Interviewer: Which surface does this nanobody cover on its target, a bacterial HTH arsR-type domain-containing protein?

The target sequence is: MPLDIDEIIKALSHPVRRDMLRWLKEPEKYFVEQDHPFEIGVCAGKFDQRTGLSQSTVSVHLATLQRAGLVTSRRVGQWNFFKRNEETIQAFLDQLGDEL

The starting nanobody is: EVQLVESGGGLVQPGGSLRLSCAASGRSIRDFYMAWYRQAPGKGRELVAGIIYKNMIDYADSVKGRFTISRDNAKNTLYLQMNSLRPEDTAVYYCAAEDLTIPYNNDDEVDYVDYWGQGTLVTVSS

Predicted structure:
Amino acid sequence: MPLDIDEIIKALSHPVRRDMLRWLKEPEKYFVEQDHPFEIGVCAGKFDQRTGLSQSTVSVHLATLQRAGLVTSRRVGQWNFFKRNEETIQAFLDQLGDEL
Amino acid sequence: EVQLVESGGGLVQPGGSLRLSCAASGRSIRDFYMAWYRQAPGKGRELVAGIIYKNMIDYADSVKGRFTISRDNAKNTLYLQMNSLRPEDTAVYYCAAEDLTIPYNNDDEVDYVDYWGQGTLVTVSS
């Protein structure tokens, strides 16, 4: 299935969403107290804490990234954890490099 | 493989306290989302409390302020301290674990549990 380039570009047009993706590259650098050695991602509430934005605003940003395929989520208990979708991100970068 | 063995259940009067323990063997519980579920007679299992990392804890509304979940990674043991017990807390309590080291299960609408304990009965009655 081909990438939805327009959806990805729209998702990347907001600086907070670009920050979220950058932070997810190095979650141990940007999010406090993640001491377990597993790759389930970063809890949505950590984004609230880091940005100072409301839970509803953060949720909209994360949903926008997810809709574009740039992040994936895993539900554990009552929490949602987000991680970068490296396959989609790399495919987007490759296609953009080929076309521009 | 992981084995979970609960203990600490029993008969207690309303307002009393019990401490449940869940001893895990096979693998370290730090790699798991650990939780207590309960099943009252004639009802389905419900989440009581869950813990991932030391500071990410969730409680069912019905137990907030009365129950405390904790874990001791060195002893590989999960605990549930139950205070101010009420008759509606009567249930079989189960220790549960979801393995965080394996790929995500796509069943997003249901609590996913890889391992269950045998259960321990808590009866709160006058």

Designer: It covers the target's strands around R74, V76, W79 and F81, the turn at G77 and Q78, and a loop carrying H36 and I40. All structures and binding changes here are computed predictions, not observations. Numbering runs sequentially along each chain, without an antibody scheme, and each round is compared with the parent, the best design so far.

Interviewer: Do the nanobody mutations R30N and L100P together damage the interface?

Designer: Yes, predicted binding suffers badly, and no reliable pose emerges. R30 in CDR1 has no steady contact, while L100 in CDR3 rests against target I40 and V76. Proline could remove that packing and distort the loop, though the pair prevents blaming either mutation alone.

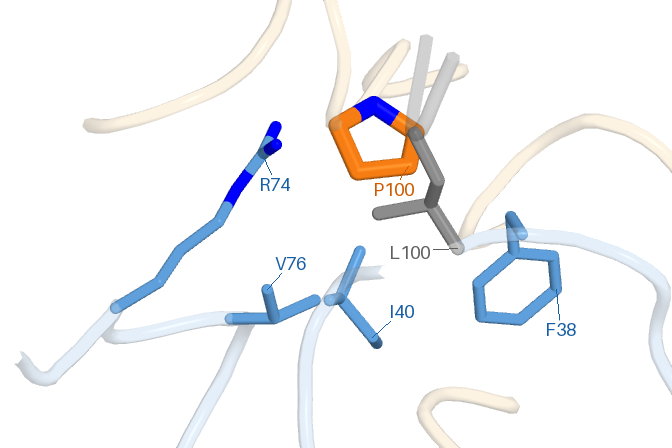
L100P laid onto the parent's pose, with the old side chain gray, the new one orange, and target I40, R74 and V76 blue. The close-ups each come from a single predicted structure, whose polar contacts are dashed; some don't hold up in repeat predictions, and the text doesn't count them.

Interviewer: Does E98F bind less well than the parent?

Designer: Yes, far less well in the prediction. E98 in CDR3 forms a salt bridge with target R74. Phenylalanine has no charge to offer that arginine, which may be why the variant finds no convincing placement.

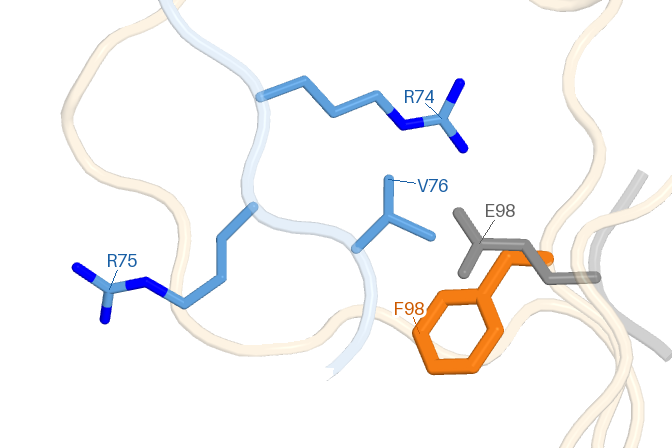
E98F beside target R74, R75 and V76.

Interviewer: Does binding get worse or better with Y33F plus D99Q?

Designer: Much worse, the model predicts. Y33 in CDR1 lies against target V76 and G77, and D99 in CDR3 makes a backbone hydrogen bond to target R74. The variant has no dependable pose, and this round alone cannot separate the lost hydroxyl from the lost charge.

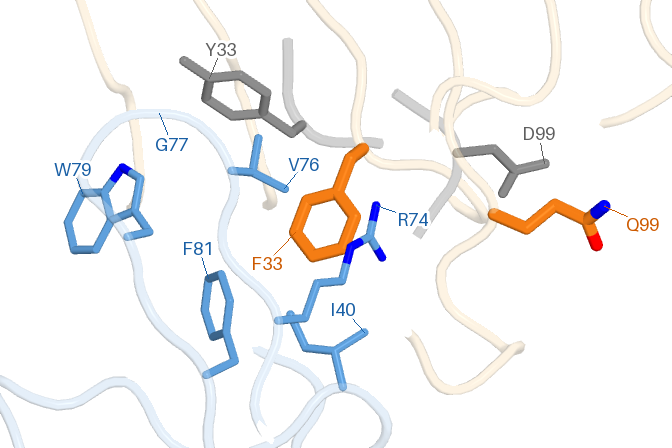
Y33F and D99Q with target R74, V76, G77 and W79.

Interviewer: Up, down or flat: where do Y33T and I102Q take binding?

Designer: Sharply down, as computed, leaving the pose uncertain. Threonine lacks the ring that covers target V76 and G77, and glutamine might unsettle the backbone hydrogen bond from CDR3's I102 to target R74. Either could contribute.

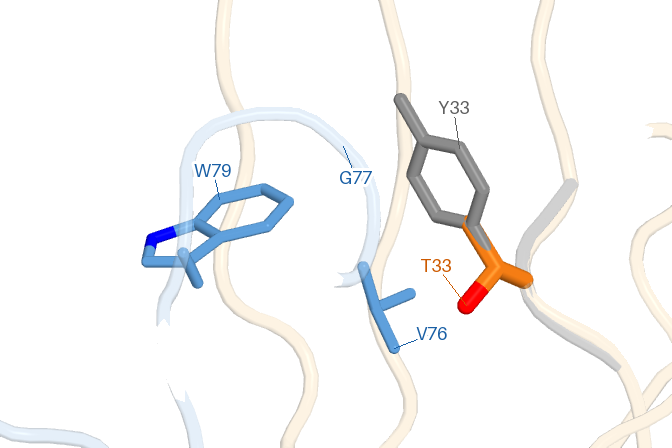
Y33T overlaid on the parent's pose, near target V76, G77 and W79.

Interviewer: Is E98I harmful or helpful to the complex?

Designer: Harmful, by prediction, with no trustworthy pose. Isoleucine is smaller than phenylalanine but equally unable to form the salt bridge to target R74, suggesting that the trouble goes beyond bulk.

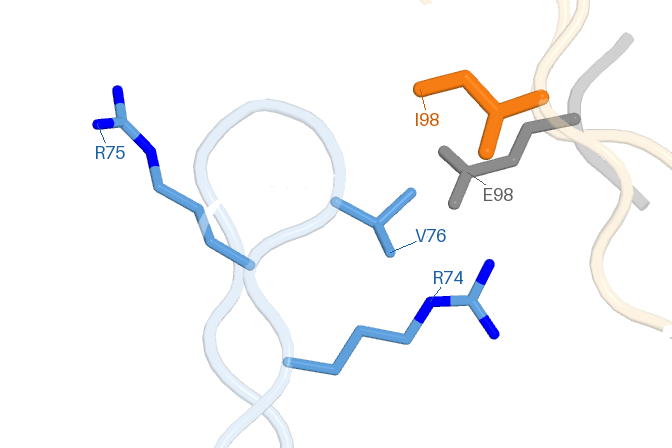
E98I near target R74, R75 and V76.

Interviewer: Would E98R damage the interface?

Designer: Yes, binding is expected to suffer. Arginine puts a positive charge where glutamate pairs with target R74. The new contacts are unresolved, but being long and polar seems insufficient here without the negative charge.

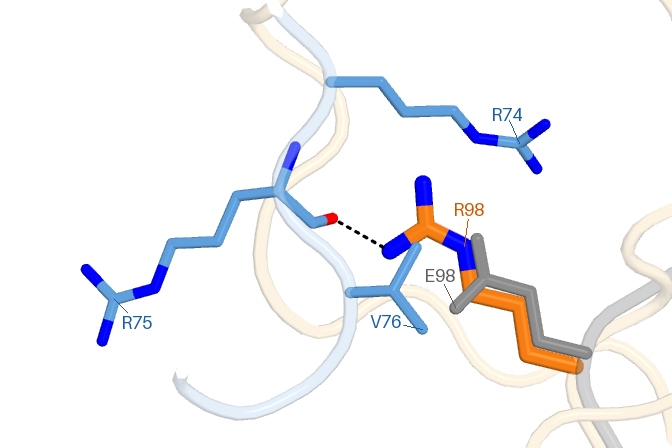
E98R with target R74, R75 and V76.

Interviewer: Does Y33V bind less well than the parent?

Designer: Yes, predicted binding is far weaker, with no settled pose. Valine is hydrophobic but short, and probably cannot span target V76 and G77 as a flat ring does.

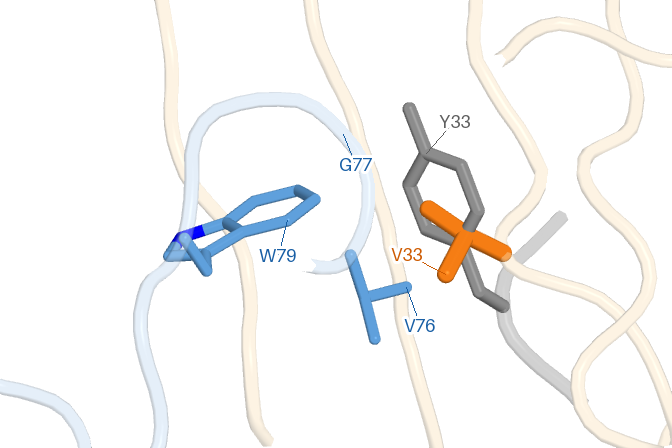
Y33V beside target V76, G77 and W79.

Interviewer: Is binding worse or better with Y33F alone?

Designer: Most likely neither, according to the model. Phenylalanine keeps the packing against target V76 and G77 and also meets W79, so the hydroxyl looks dispensable. That points to D99Q, alone or in combination, in the earlier pair's loss. The starting design remains the parent.

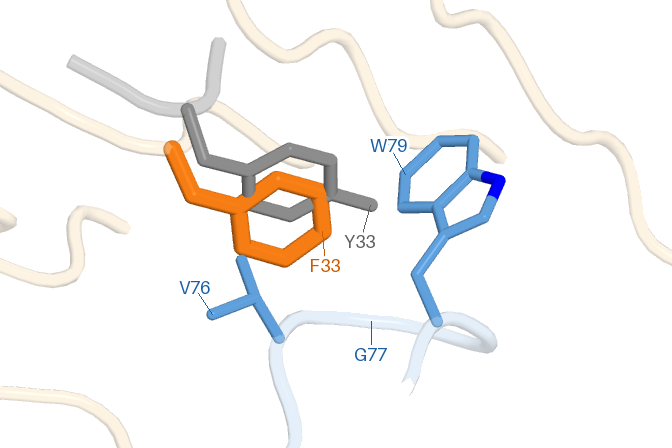
Y33F beside target V76, G77 and W79.

Interviewer: Up, down or flat for Y33S with D108Y?

Designer: Far down, in the prediction, and the binder cannot be placed reliably. D108 in CDR3 has no steady target contact in the parent. Losing the ring against target V76 and G77 would fit the valine result, although serine is not tested alone.

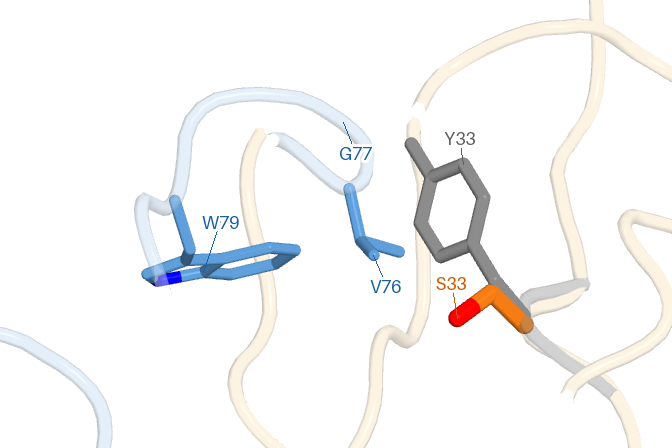
Y33S laid onto the parent's pose, with target V76, G77 and W79.

Interviewer: Is Y33S with E98W harmful or helpful?

Designer: Very harmful, as modelled. The pair removes both the ring over target V76 and G77 and the acid that pairs with target R74. No credible pose remains to show whether tryptophan offers anything in return.

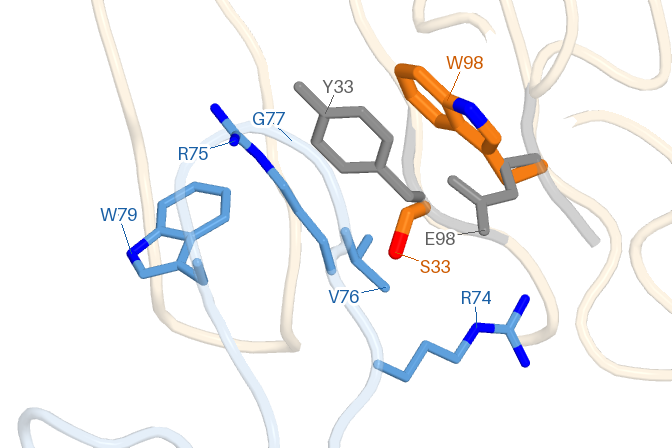
E98W and Y33S overlaid on the parent's pose, near target R74, V76, G77 and W79.

Interviewer: Does I102T damage the interface?

Designer: No, predicted binding holds, and the parent stays. Threonine retains the backbone hydrogen bond to target R74. A main-chain contact can tolerate a different side chain, perhaps especially one that branches like isoleucine.

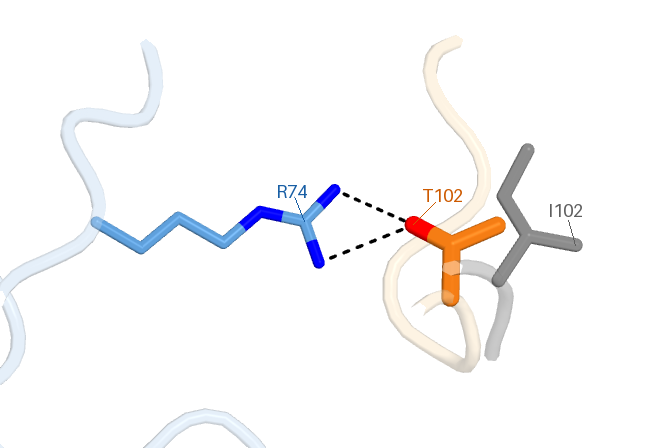
I102T next to target R74.

Interviewer: Does I52K with Y104H bind less well?

Designer: Yes, much less well by computation, with no clear pose. I52 in CDR2 nestles against target V76, W79 and F81, while Y104 in CDR3 leans on target R74. Burying lysine in that hydrophobic patch is plausibly costly, but histidine may share the blame.

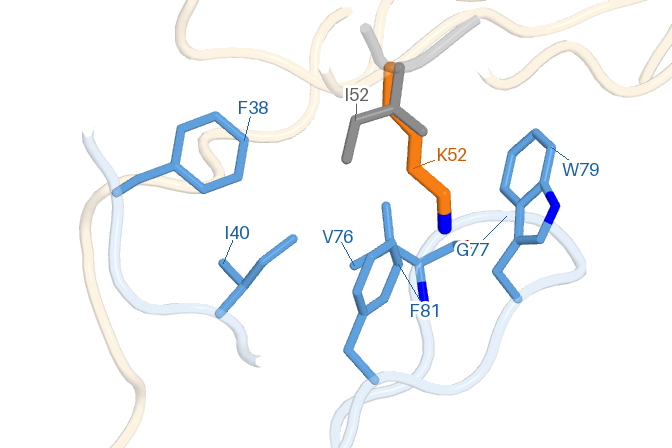
I52K placed on the parent's pose, among target V76, W79 and F81.

Interviewer: Do L100Y and P103Q make binding worse or better?

Designer: Worse, the model suggests, and the pose is uncertain. L100 contacts target I40 and V76, whereas P103 only grazes target R74. Tyrosine may fit poorly, or removing proline may loosen CDR3.

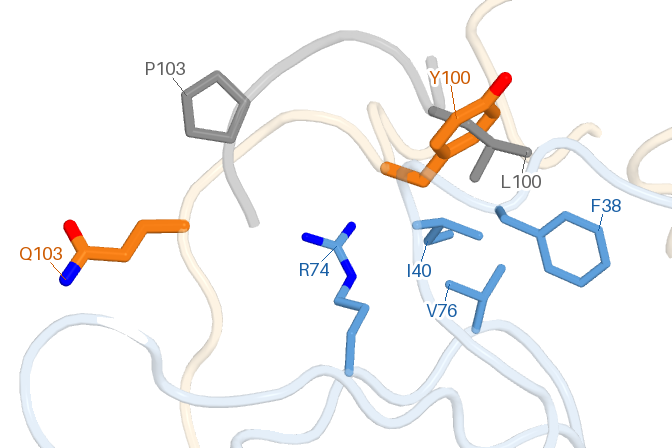
L100Y and P103Q with target I40, R74 and V76.

Interviewer: Up, down or flat with I57T?

Designer: Flat, as predicted. Both residues merely brush target W79, so this CDR2 position seems peripheral. The mutation is not carried forward.

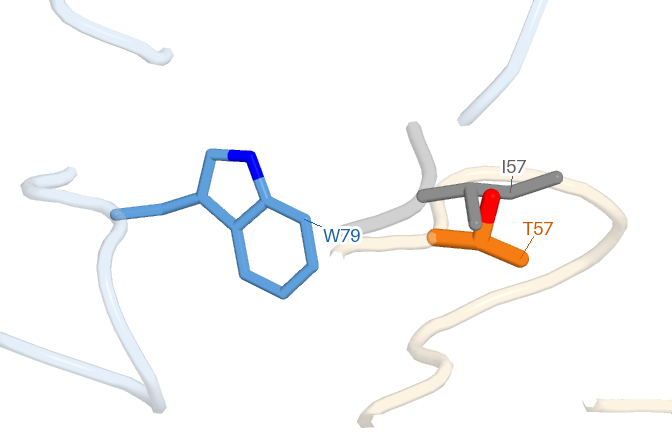
I57T near target W79.

Interviewer: Is I52L harmful or helpful?

Designer: Helpful in the prediction, and this variant becomes the parent. Leucine touches the same target residues, V76, W79 and F81, so its different branching may simply fit better. Elsewhere, binder L100 gains a backbone hydrogen bond to target R74, while binder M56 loses contact with target C43.

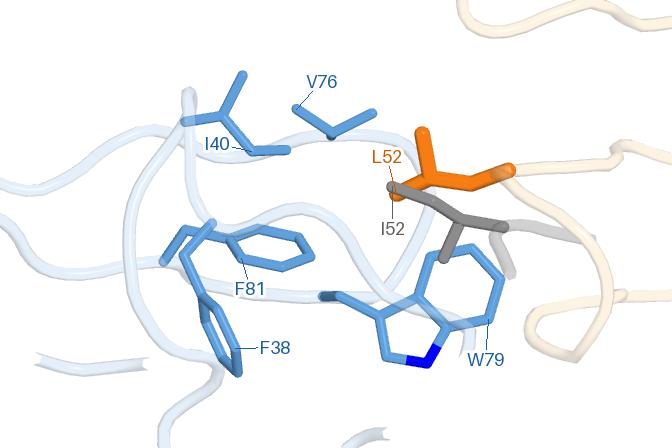
I52L among target V76, W79 and F81.

Interviewer: Does adding D58E and D107N damage the interface?

Designer: No, binding is expected to benefit, and both are kept. D58 in CDR2 lies against target Q78 and W79. Glutamate, one carbon longer, also reaches target G77 and hydrogen bonds to the backbone of Q78. Position 107 in CDR3 has no steady contact before or after, so the added reach is an appealing explanation, though it is not isolated.

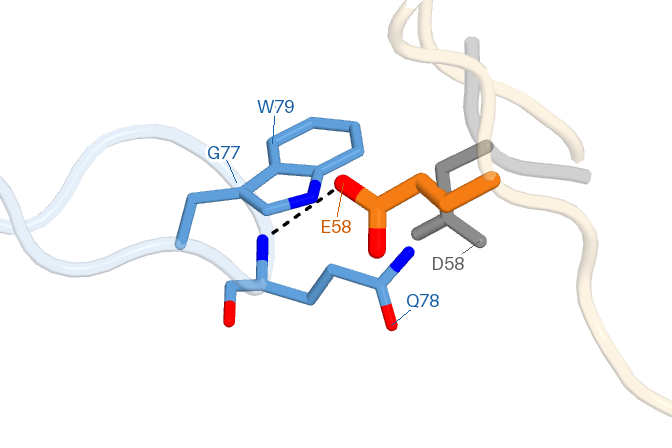
D58E beside target G77, Q78 and W79.

Interviewer: Does Y104R bind less well than this parent?

Designer: No, it is predicted to bind better, and it is carried forward. Arginine packs against target R74 as tyrosine does, despite bringing like charges together, and binder N105 gains contact with target T72. Arginines can stack their flat ends, and binder E98 might offset the repulsion, but that is inference.

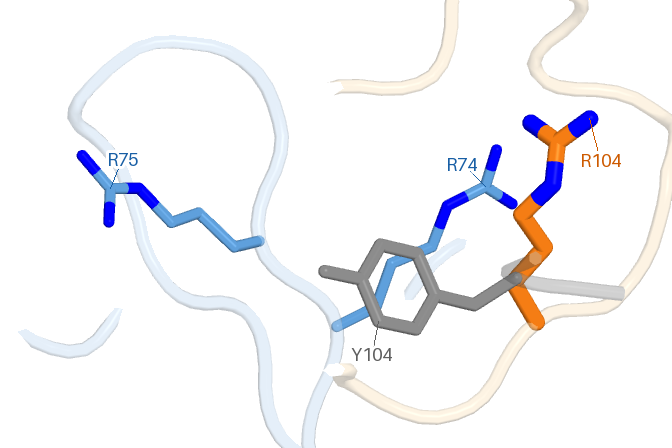
Y104R with target R74 and R75.

Interviewer: Does binding get worse or better with L100A?

Designer: Worse, as modelled, so leucine stays. Alanine keeps the backbone bond to target R74 and the contact with V76 but no longer reaches target I40. Other contacts shift both ways: binder N105 loses target T72, for instance, while binder N107 gains a hydrogen bond to target S73. The gains apparently do not repay the lost packing.

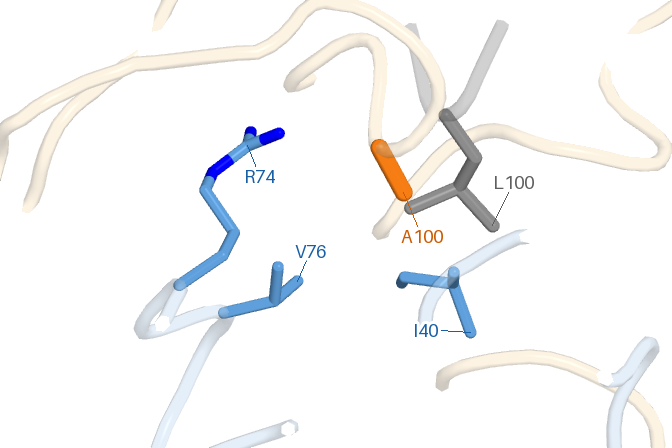
L100A near target I40, R74 and V76.

Interviewer: Up, down or flat for E109D?

Designer: Up, by prediction, and it joins the parent. Neither acid at this CDR3 position touches the target steadily, so its contacts do not explain the gain.

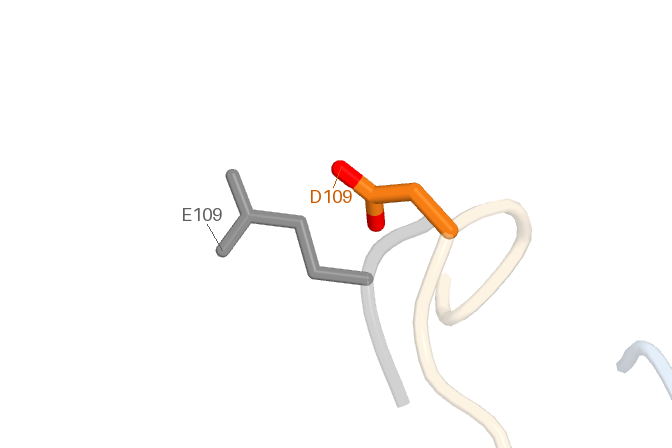
E109D, with no target residue close enough to be drawn.

Interviewer: Which design ranks highest overall?

Designer: The one carrying I52L, D58E, Y104R, D107N and E109D. Its predicted binding is far better than the start's, and its interface is modelled with confidence.

Its sequence is: EVQLVESGGGLVQPGGSLRLSCAASGRSIRDFYMAWYRQAPGKGRELVAGILYKNMIEYADSVKGRFTISRDNAKNTLYLQMNSLRPEDTAVYYCAAEDLTIPRNNNDDVDYVDYWGQGTLVTVSS

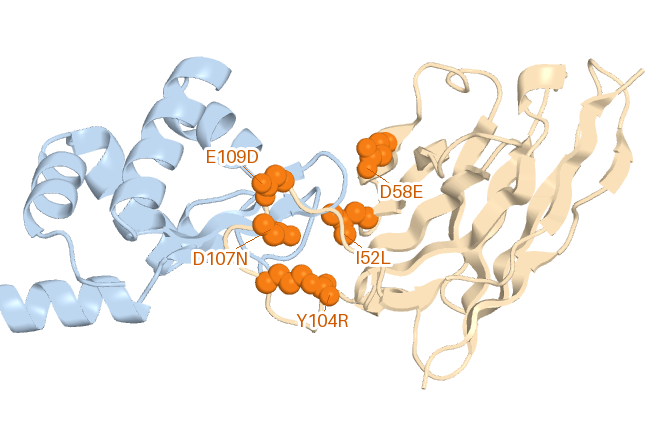
The whole final complex, with the target pale blue, the binder pale orange and side chains that differ from the start as orange spheres.

Interviewer: What does this target want from a binder?

Designer: The predictions favor hydrophobic cover around target V76: an aromatic ring at binder position 33, leucine at 52 against target W79 and F81, and leucine at 100 reaching target I40. Binder Y53 and M56 extend that cover to target H36, and glutamate at 58 appears to suit the turn at target Q78.

They also favor surrounding target R74, with glutamate at binder position 98, arginine at 104, and backbone hydrogen bonds from 99, 100 and 102. In the final model, binder residues 105 to 108 add hydrogen bonds along target T72, S73 and R75, and binder D111 forms a salt bridge with R75.

They argue against small side chains at binder position 33, giving up the acid at 98, and shortening leucine at 100. With less certainty, since these come in pairs, they also disfavor lysine at 52, glutamine at 99, and proline or tyrosine at 100.